# A nanobody series against a bacterial DNA repair protein

A methionine in a loop stands out in the mostly helical site considered here, on a bacterial DNA repair protein. The rest of the site mixes hydrophobic, polar and charged side chains.

Target sequence: MTVEQRHNAAMEKFFAEHPHLLAEIQSVKPAVIEACGLTVSEYREQQRSVVFFEAARRQGLDVTELVIRLVATSPEQAQEWRLDHQRKLAEALGMDWDEYRTLNRIAD

Starting nanobody: EVQLVESGGGLVQPGRSLTLSCAASGFLLSMKHAGWYRQAPGKQRELVAAITDDNIYYADSVKGRFTISRDNAKNSIYLQMNSLRPEDTALYYCAAFSVSKDRLYWGQGTQVTVSS

Co-folded model of the target and the binder:
């Protein structure tokens, strides 16, 4: 399961558990959306993400941690995904892994 | 569509200060994992400073002179550059990591020139 697939699955599960939040997004009239220069599909996709990110913030969580809590099926998988996220983040930012690991207090 | 917009570059004399700003357009890109990079003519792009969640990294060449910060309410990061030197002359880029797309998004850059 790719990181993007995990994120999408988490959002699907989140809105299945909070159908009123999805309904609020869908209640915005198309004419209002299009006046802002967006298609209905673009608006709804953006708003789902905004609501999901806000849910993580309200729980004091990184978005990645909320995704893991929703989608991981075992503590072992959750730990594997947390470490994978940290390694990918270090690589993307251009940081040496040993420096990143020390800075973020990650054990071997 | 996600865009990062840098501002605050310019021409300044050695020893002076500048503040760079970078804001994400739209709400899909958090500045929680983001950084400042620079590329001088004929050189490779290098990481200057980064924020990784609550941890801050600085390249050795800028420690004690540059300060990175984040304003979550404005979804922005800043680079305070003090005691500027001619060697700091470069095109400065902002970048942020998207956890949902598993990649960096880049700004177009803002020029900083330090010269007498």
């Amino acid at each position: 399961m790719t990181v993007e697939q995990r994120h999408n699955a988490a959002m699907e599960k989140f809105f299945a558990e909070h159908p009123h939040l999805l309904a609020e997004i869908q209640s915005v009239k198309p004419a209002v959306i299009e006046a802002c220069g967006l298609t209905v599909s673009e608006y709804r996709e953006q708003q789902r993400s905004v609501v999901f990110f806000e849910a993580a913030r309200r729980q004091g969580l990184d978005v990645t941690e909320l995704v893991i809590r929703l989608v991981a099926t075992s503590p072992e998988q959750a730990q594997e995904w947390r470490l994978d996220h940290q390694r990918k983040l270090a690589e993307a930012l251009g940081m040496d892994w040993d420096e990143y690991r020390t800075l973020n207090r990650i054990a071997d | 569509e996600v865009q990062l917009v840098e501002s605050g570059g310019g021409l300044v004399q050695p020893g002076r200060s500048l503040t760079l700003s970078c804001a994400a357009s739209g709400f899909l890109l958090s500045m929680k994992h983001a950084g400042w990079y620079r590329q001088a003519p004929g050189k490779q792009r290098e990481l200057v400073a980064a924020i990784t969640d609550d941890n801050i990294y600085y390249a050795d060449s800028v420690k004690g002179r540059f300060t990175i910060s984040r304003d979550n309410a404005k979804n922005s990061i800043y680079l305070q550059m003090n005691s500027l030197r001619p060697e700091d002359t470069a095109l400065y880029y902002c970048a942020a990591f998207s956890v949902s797309k598993d990649r960096l998004y880049w700004g177009q850059g803002t020029q900083v020139t330090v010269s007498s």

Every structure and outcome below comes from computation, and none has been measured in a laboratory. Numbering is sequential along each chain and follows no antibody scheme.

The methionine is target M95, met by Y57 in CDR2, the second of the nanobody's three binding loops. CDR1 reaches target S49, V50, D62 and L89, framework Y37 meets target L93, and CDR3 stretches from target V3 to A92. Each step mutates the template, meaning the best design so far.

## Step 1: T52I + V99I

With T52I + V99I, the modelled interface deteriorates. In the template, CDR2's T52 touches target Y100 and hydrogen-bonds to N104, while CDR3's V99 contacts target V63 and H85. The variant cannot be placed reliably, so its contacts are unknown and neither mutation can be blamed alone.

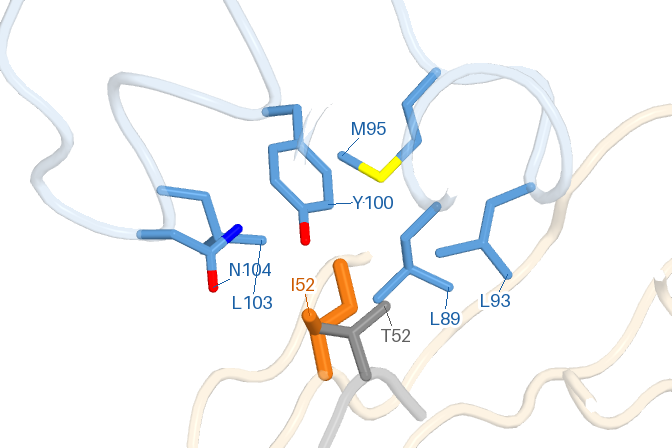
T52I near target Y100 and N104, with the old side chain gray, the new one orange and target residues blue. Here and below, any dashes link polar atoms that lie close in one sampled model; the discussion ignores those that don't recur across predictions.

## Step 2: F97W

F97W is predicted to be deleterious. CDR3's F97 rests against target L89 and A92, a hydrophobic helix face suited to an aromatic ring. Tryptophan's placement is uncertain, but its fused rings may be too large here.

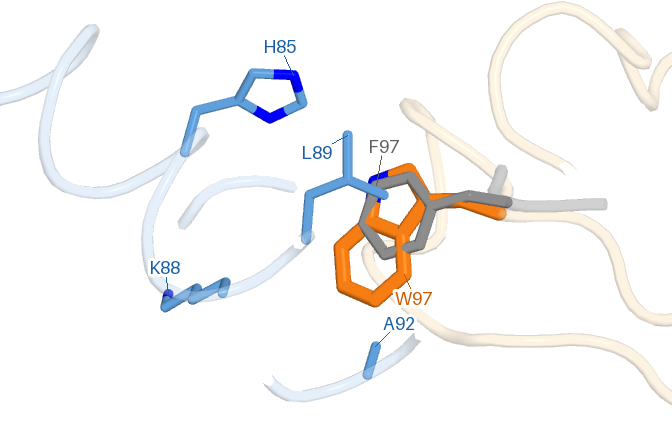
F97W beside target H85, K88, L89 and A92.

## Step 3: N55H

N55H is computed to be unfavorable. CDR2's N55 contacts target L103 and hydrogen-bonds to N104. Histidine touches both but loses the hydrogen bond, suggesting that the asparagine amide has the better geometry. Elsewhere, binder L28 leaves target S49.

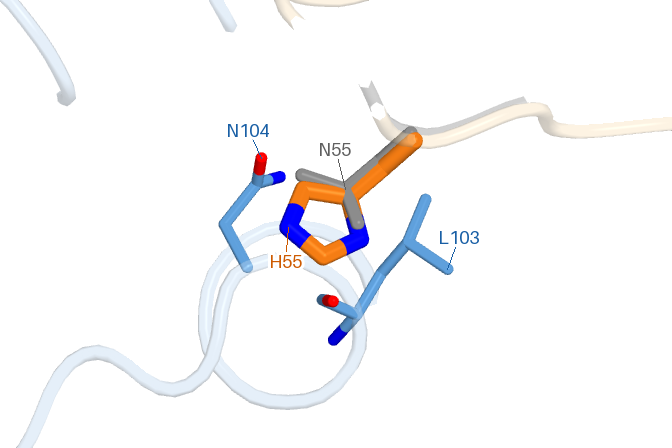
N55H with target L103 and N104.

## Step 4: F97L + S100F

The modelled interface deteriorates sharply with F97L + S100F. These CDR3 mutations remove the ring against target L89 and A92 and add one where a small serine met target H7. No dependable arrangement emerges, and either change could be responsible.

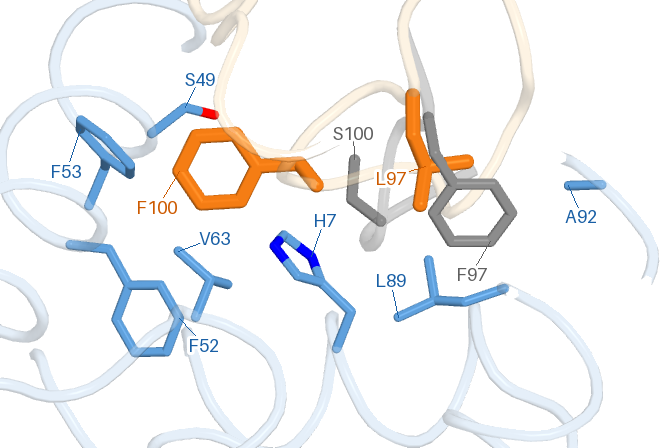
F97L + S100F among target H7, F53, L89 and A92.

## Step 5: N55W

N55W is predicted to be deleterious. Tryptophan replaces the amide that bonded to target N104, and its own contacts are unresolved. Both rings tried here fare worse than asparagine, consistent with a preference for a compact hydrogen-bonding group.

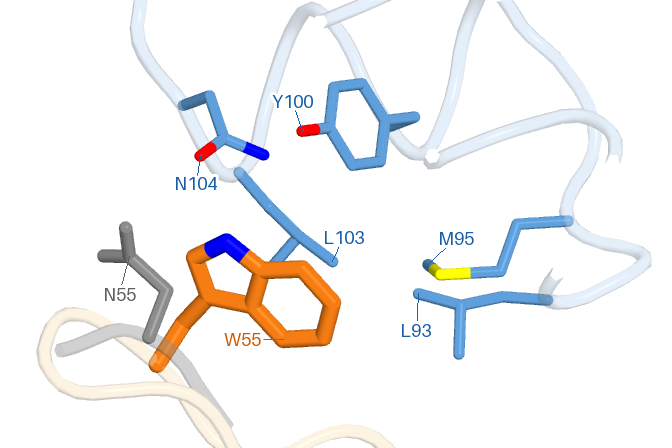
N55W near target Y100, L103 and N104.

## Step 6: A34Y + D102K

A34Y + D102K is computed to be strongly unfavorable. CDR1's A34 only grazes target L93, while CDR3's D102 contacts target V3 and forms a salt bridge with K88. Tyrosine might crowd the interface and lysine might repel target K88, but the variant's structure is too uncertain to tell.

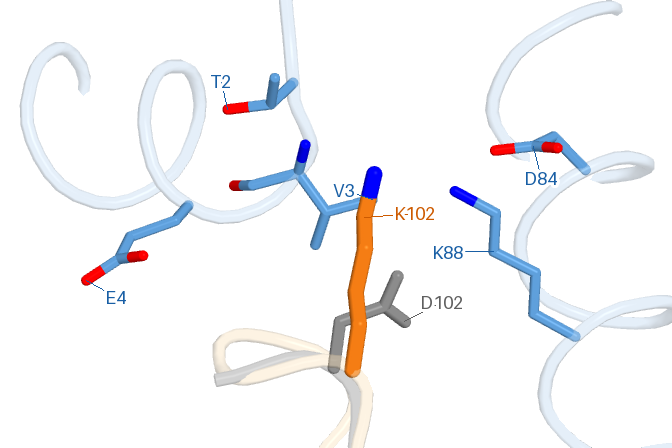
D102K laid onto the template's pose, near target V3, E4, D84 and K88.

## Step 7: H33F + D102W

Under H33F + D102W, the modelled interface deteriorates. CDR1's H33 hydrogen-bonds to target D62 and touches L89. Phenylalanine cannot make that bond, nor can tryptophan keep the salt bridge to target K88. The new contacts are uncertain, and the two effects cannot be separated.

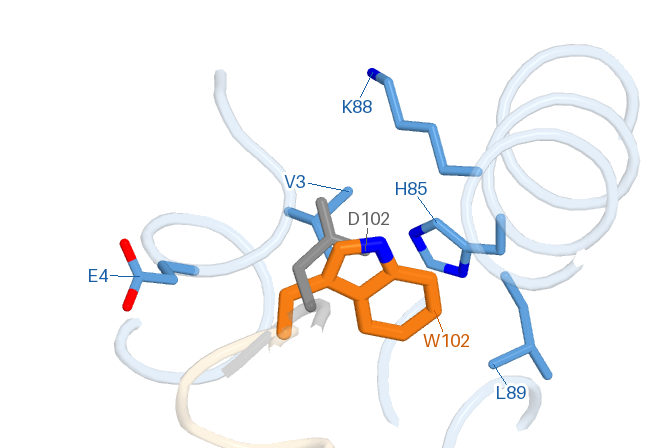
D102W beside target V3, E4, H85 and K88.

## Step 8: L28K + H33F

L28K + H33F is predicted to be highly deleterious. In CDR1, a charge replaces the leucine against target S49, and the hydrogen-bonding partner of target D62 is again removed. The complex is poorly defined. Although H33F appears in two losing pairs, it is never tested alone.

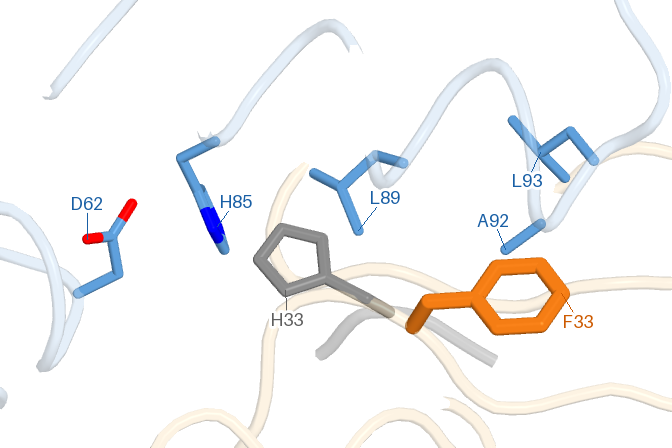
H33F near target D62, H85 and L89.

## Step 9: S100A

S100A is predicted to be neutral. Alanine lies against target H7 just as serine did, so the hydroxyl seems dispensable at this CDR3 position. The starting design remains the template.

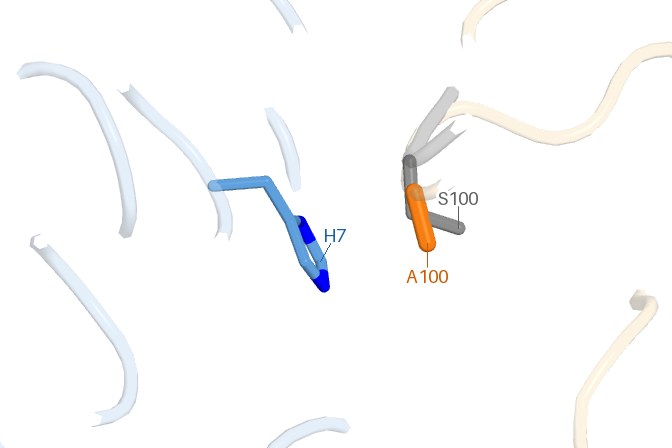
S100A beside target H7.

## Step 10: L104F

L104F makes the modelled interface deteriorate severely. CDR3's L104 sits against target A92. Phenylalanine is also hydrophobic, yet the variant has no reliable placement, which suggests that size and shape matter here.

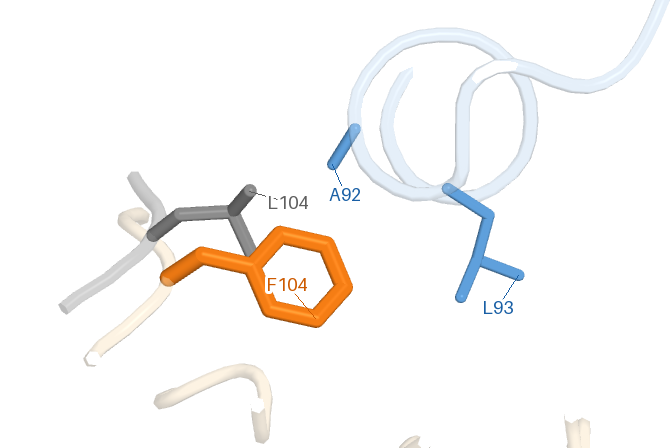
L104F with target A92 and L93.

## Step 11: K101R + L104H

K101R + L104H is computed to be very unfavorable. CDR3's K101 forms a salt bridge with target E4, which arginine could in principle retain. Histidine puts another ring where leucine met target A92. That echoes step 10, but with two mutations and unresolved contacts, the cause stays open.

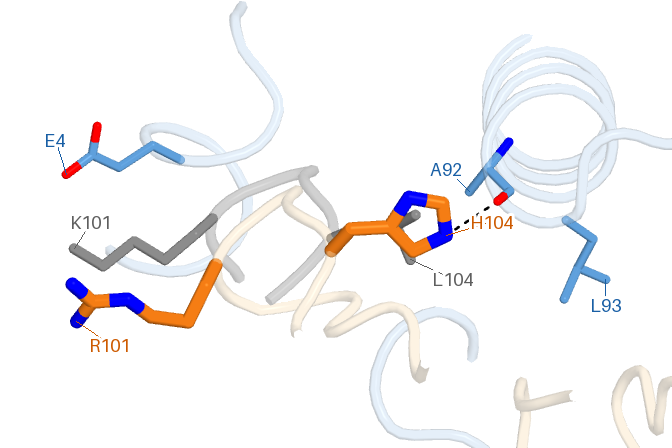
K101R + L104H with target E4, A92 and L93.

## Step 12: K32Y + V99Y

K32Y + V99Y is computed to be about neutral and is not retained. CDR1's K32 brushed target D62, whereas Y32 has no stable partner. Binder Y99 keeps valine's contact with target V63 but loses H85.

The nanobody also shifts. Its M31 gains target S49, V50 and F53, its L28 leaves S49, and its Y37 loses both packing and a hydrogen bond with target L93. Similar outcomes can thus conceal different interfaces.

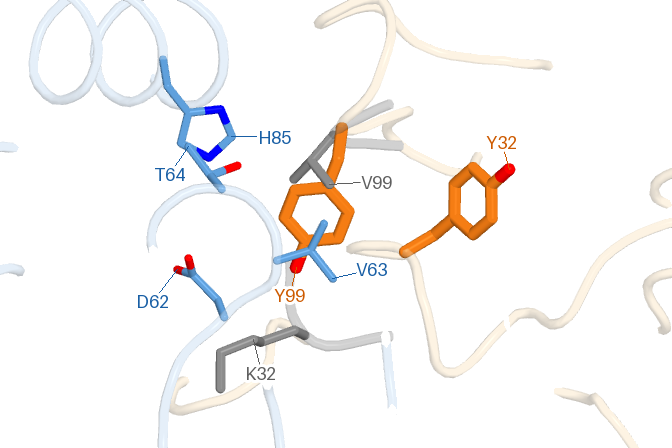
K32Y + V99Y near target D62, V63, T64 and H85.

## Step 13: F97Y + S100A

With F97Y + S100A, the modelled interface improves, and both mutations enter the template. Y97 keeps the contacts with target L89 and A92, and A100 stays against target H7, although binder D102 loses its salt bridge to K88. Since S100A alone was neutral, tyrosine is the likely source of the gain, but no new contact explains it.

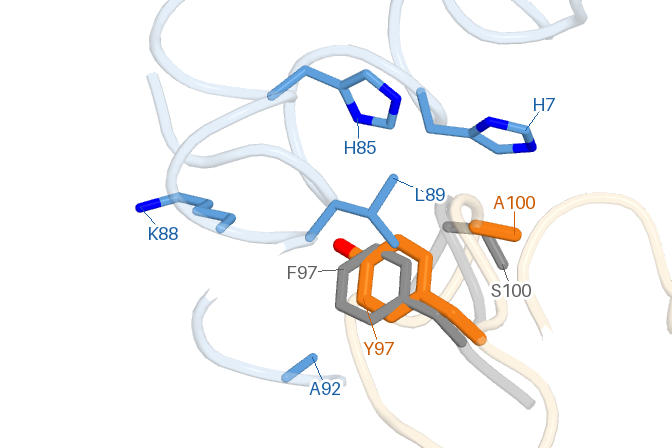
F97Y + S100A with target H7, K88, L89 and A92.

## Step 14: S98D

S98D is predicted to be beneficial and is carried forward. Neither side chain at this CDR3 position holds a lasting contact with the target. Relative to the template, binder V99 gains packing against target H85 and binder D102 against K88, while binder K101 loses its salt bridge to E4. The benefit may be indirect, through the shape of the loop.

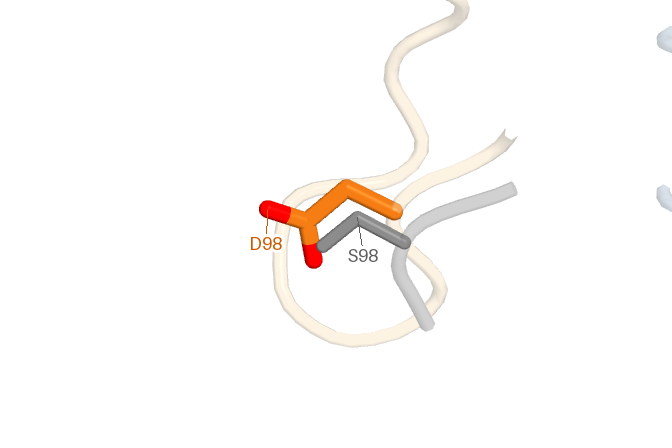
S98D, with no target residue close enough to be drawn.

## Step 15: G35K + Y97F

G35K + Y97F is computed to be strongly unfavorable. CDR1's G35 lies just within reach of target L93, so lysine might force bulk and charge against a hydrophobic surface. Y97F removes the hydroxyl from the ring on target L89 and A92. The variant's placement is unreliable, and both mutations may contribute.

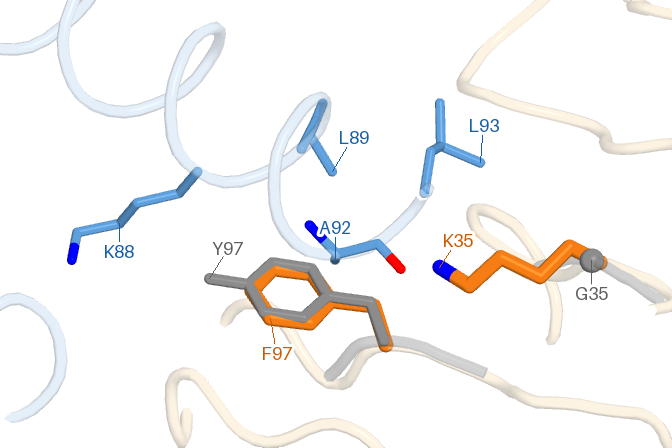
G35K + Y97F near target K88, L89, A92 and L93.

## Step 16: T52I + D102A

The modelled interface improves with T52I + D102A, giving a new template. I52 gives up threonine's hydrogen bond to target N104 but keeps Y100 and adds L93 and M95, a cluster suited to a nonpolar side chain. A102 retains aspartate's contacts with target V3 and K88, and binder V99 trades target H85 for F53.

T52I was also part of the unfavorable pair in step 1. Both its partner and the template differ here, so neither mutation earns sole credit.

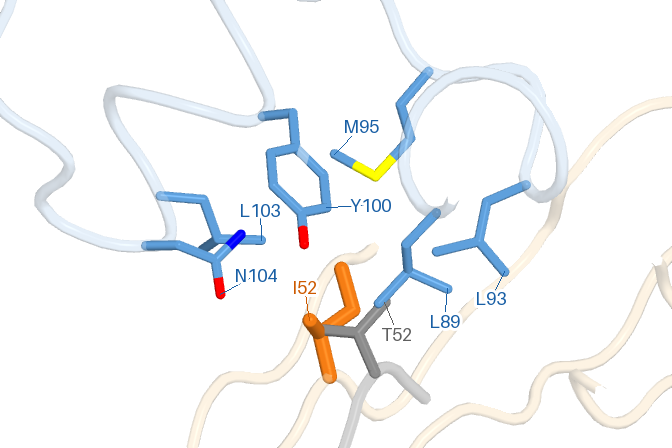
T52I among target L93, M95, Y100 and N104.

## Step 17: Y57L + L104K

Y57L + L104K is predicted to be severely deleterious. CDR2 loses the aromatic ring against target M95, and CDR3 acquires a charge where leucine met target A92. Either could disrupt hydrophobic packing, though the new contacts cannot be established.

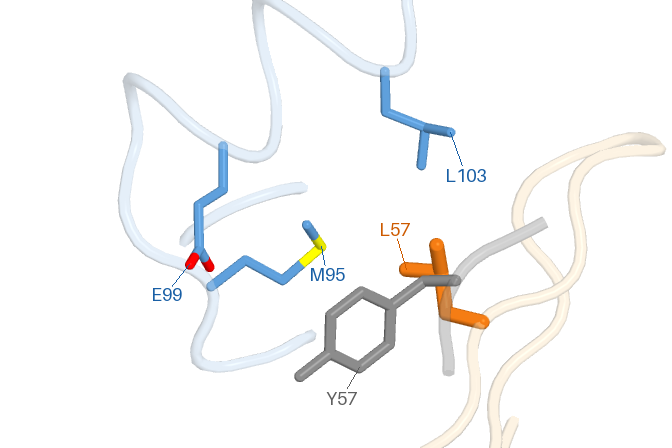
Y57L beside target M95, E99 and L103.

## Step 18: D53G

D53G is computed to be favorable and joins the template. CDR2's D53 sat close to the similarly negative target D62. Glycine makes no persistent contact, so relief of repulsion is a plausible explanation. In CDR3, A100 also gains a backbone-to-backbone hydrogen bond with target E4, and K101 settles against that same residue.

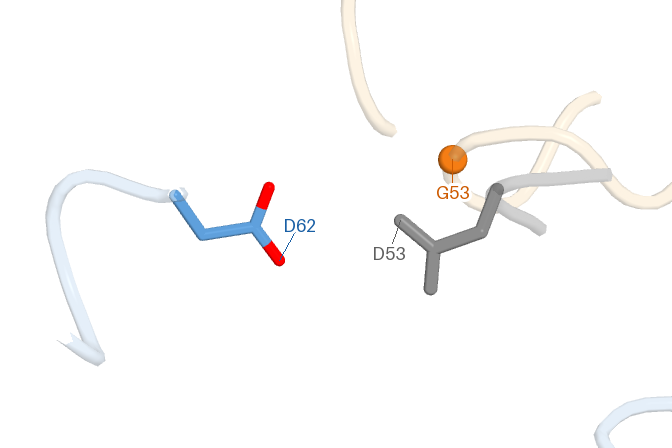
D53G near target D62.

## Step 19: F27T + V99F

After F27T + V99F, the modelled interface deteriorates. CDR1's F27 lay against target Q46 and V50, whereas threonine holds neither. F99 keeps target V63 but exchanges F53 for H85, and binder K101 leaves target E4. Losing the CDR1 ring is a plausible cost, although this pair does not isolate it.

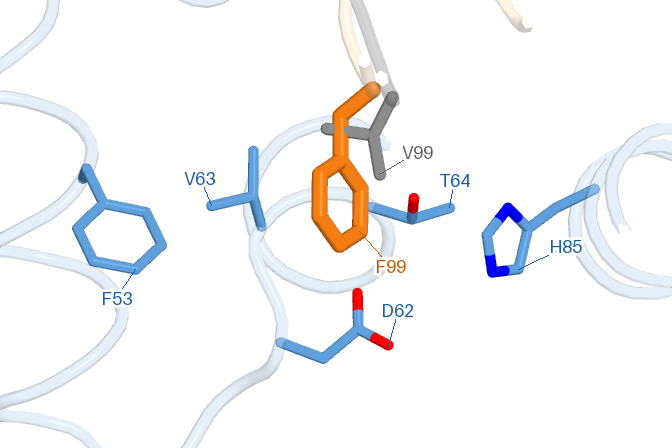
V99F among target F53, V63 and H85.

## The resulting design

The best design is the template from step 18, carrying T52I + D53G + F97Y + S98D + S100A + D102A. Its modelled interface is greatly improved over the start and is predicted with confidence.

Final nanobody: EVQLVESGGGLVQPGRSLTLSCAASGFLLSMKHAGWYRQAPGKQRELVAAIIGDNIYYADSVKGRFTISRDNAKNSIYLQMNSLRPEDTALYYCAAYDVAKARLYWGQGTQVTVSS

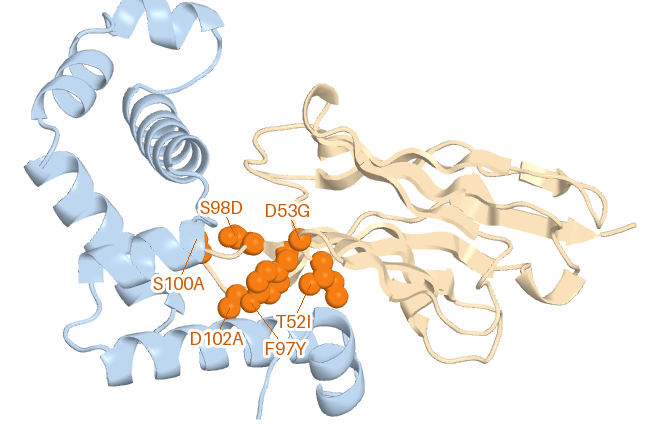
The whole final complex, with the target pale blue, the binder pale orange and side chains that differ from the start as orange spheres.

## What this target wants from a binder

The predictions favor closely fitted hydrophobic cover over target L89, A92, L93 and M95. On the binder, this comes from tyrosine at 97, leucine at 104, isoleucine at 52 and the ring of Y57, supported by H33 and framework Y37 and L47. Nearby, binder F27 covers target Q46 and V50, and binder V99 meets target F53 and V63.

Among polar contacts, the predictions favor asparagine at binder 55, bonded to target N104, and the best model retains binder Y37's bond to the backbone of target L93. Neither starting salt bridge survives. Alanine suffices at binder 100 and 102, aspartate is favored at 98 despite making no steady contact, and glycine is preferred to an acid at 53, near target D62.

The predictions argue against tryptophan at binder 97, rings at 55 and phenylalanine at 104. Other replacements of binder L104, larger residues at 34 or 35, and removal of the rings at 27 or 57 or the histidine at 33 also warrant caution, though that evidence comes only from paired mutations.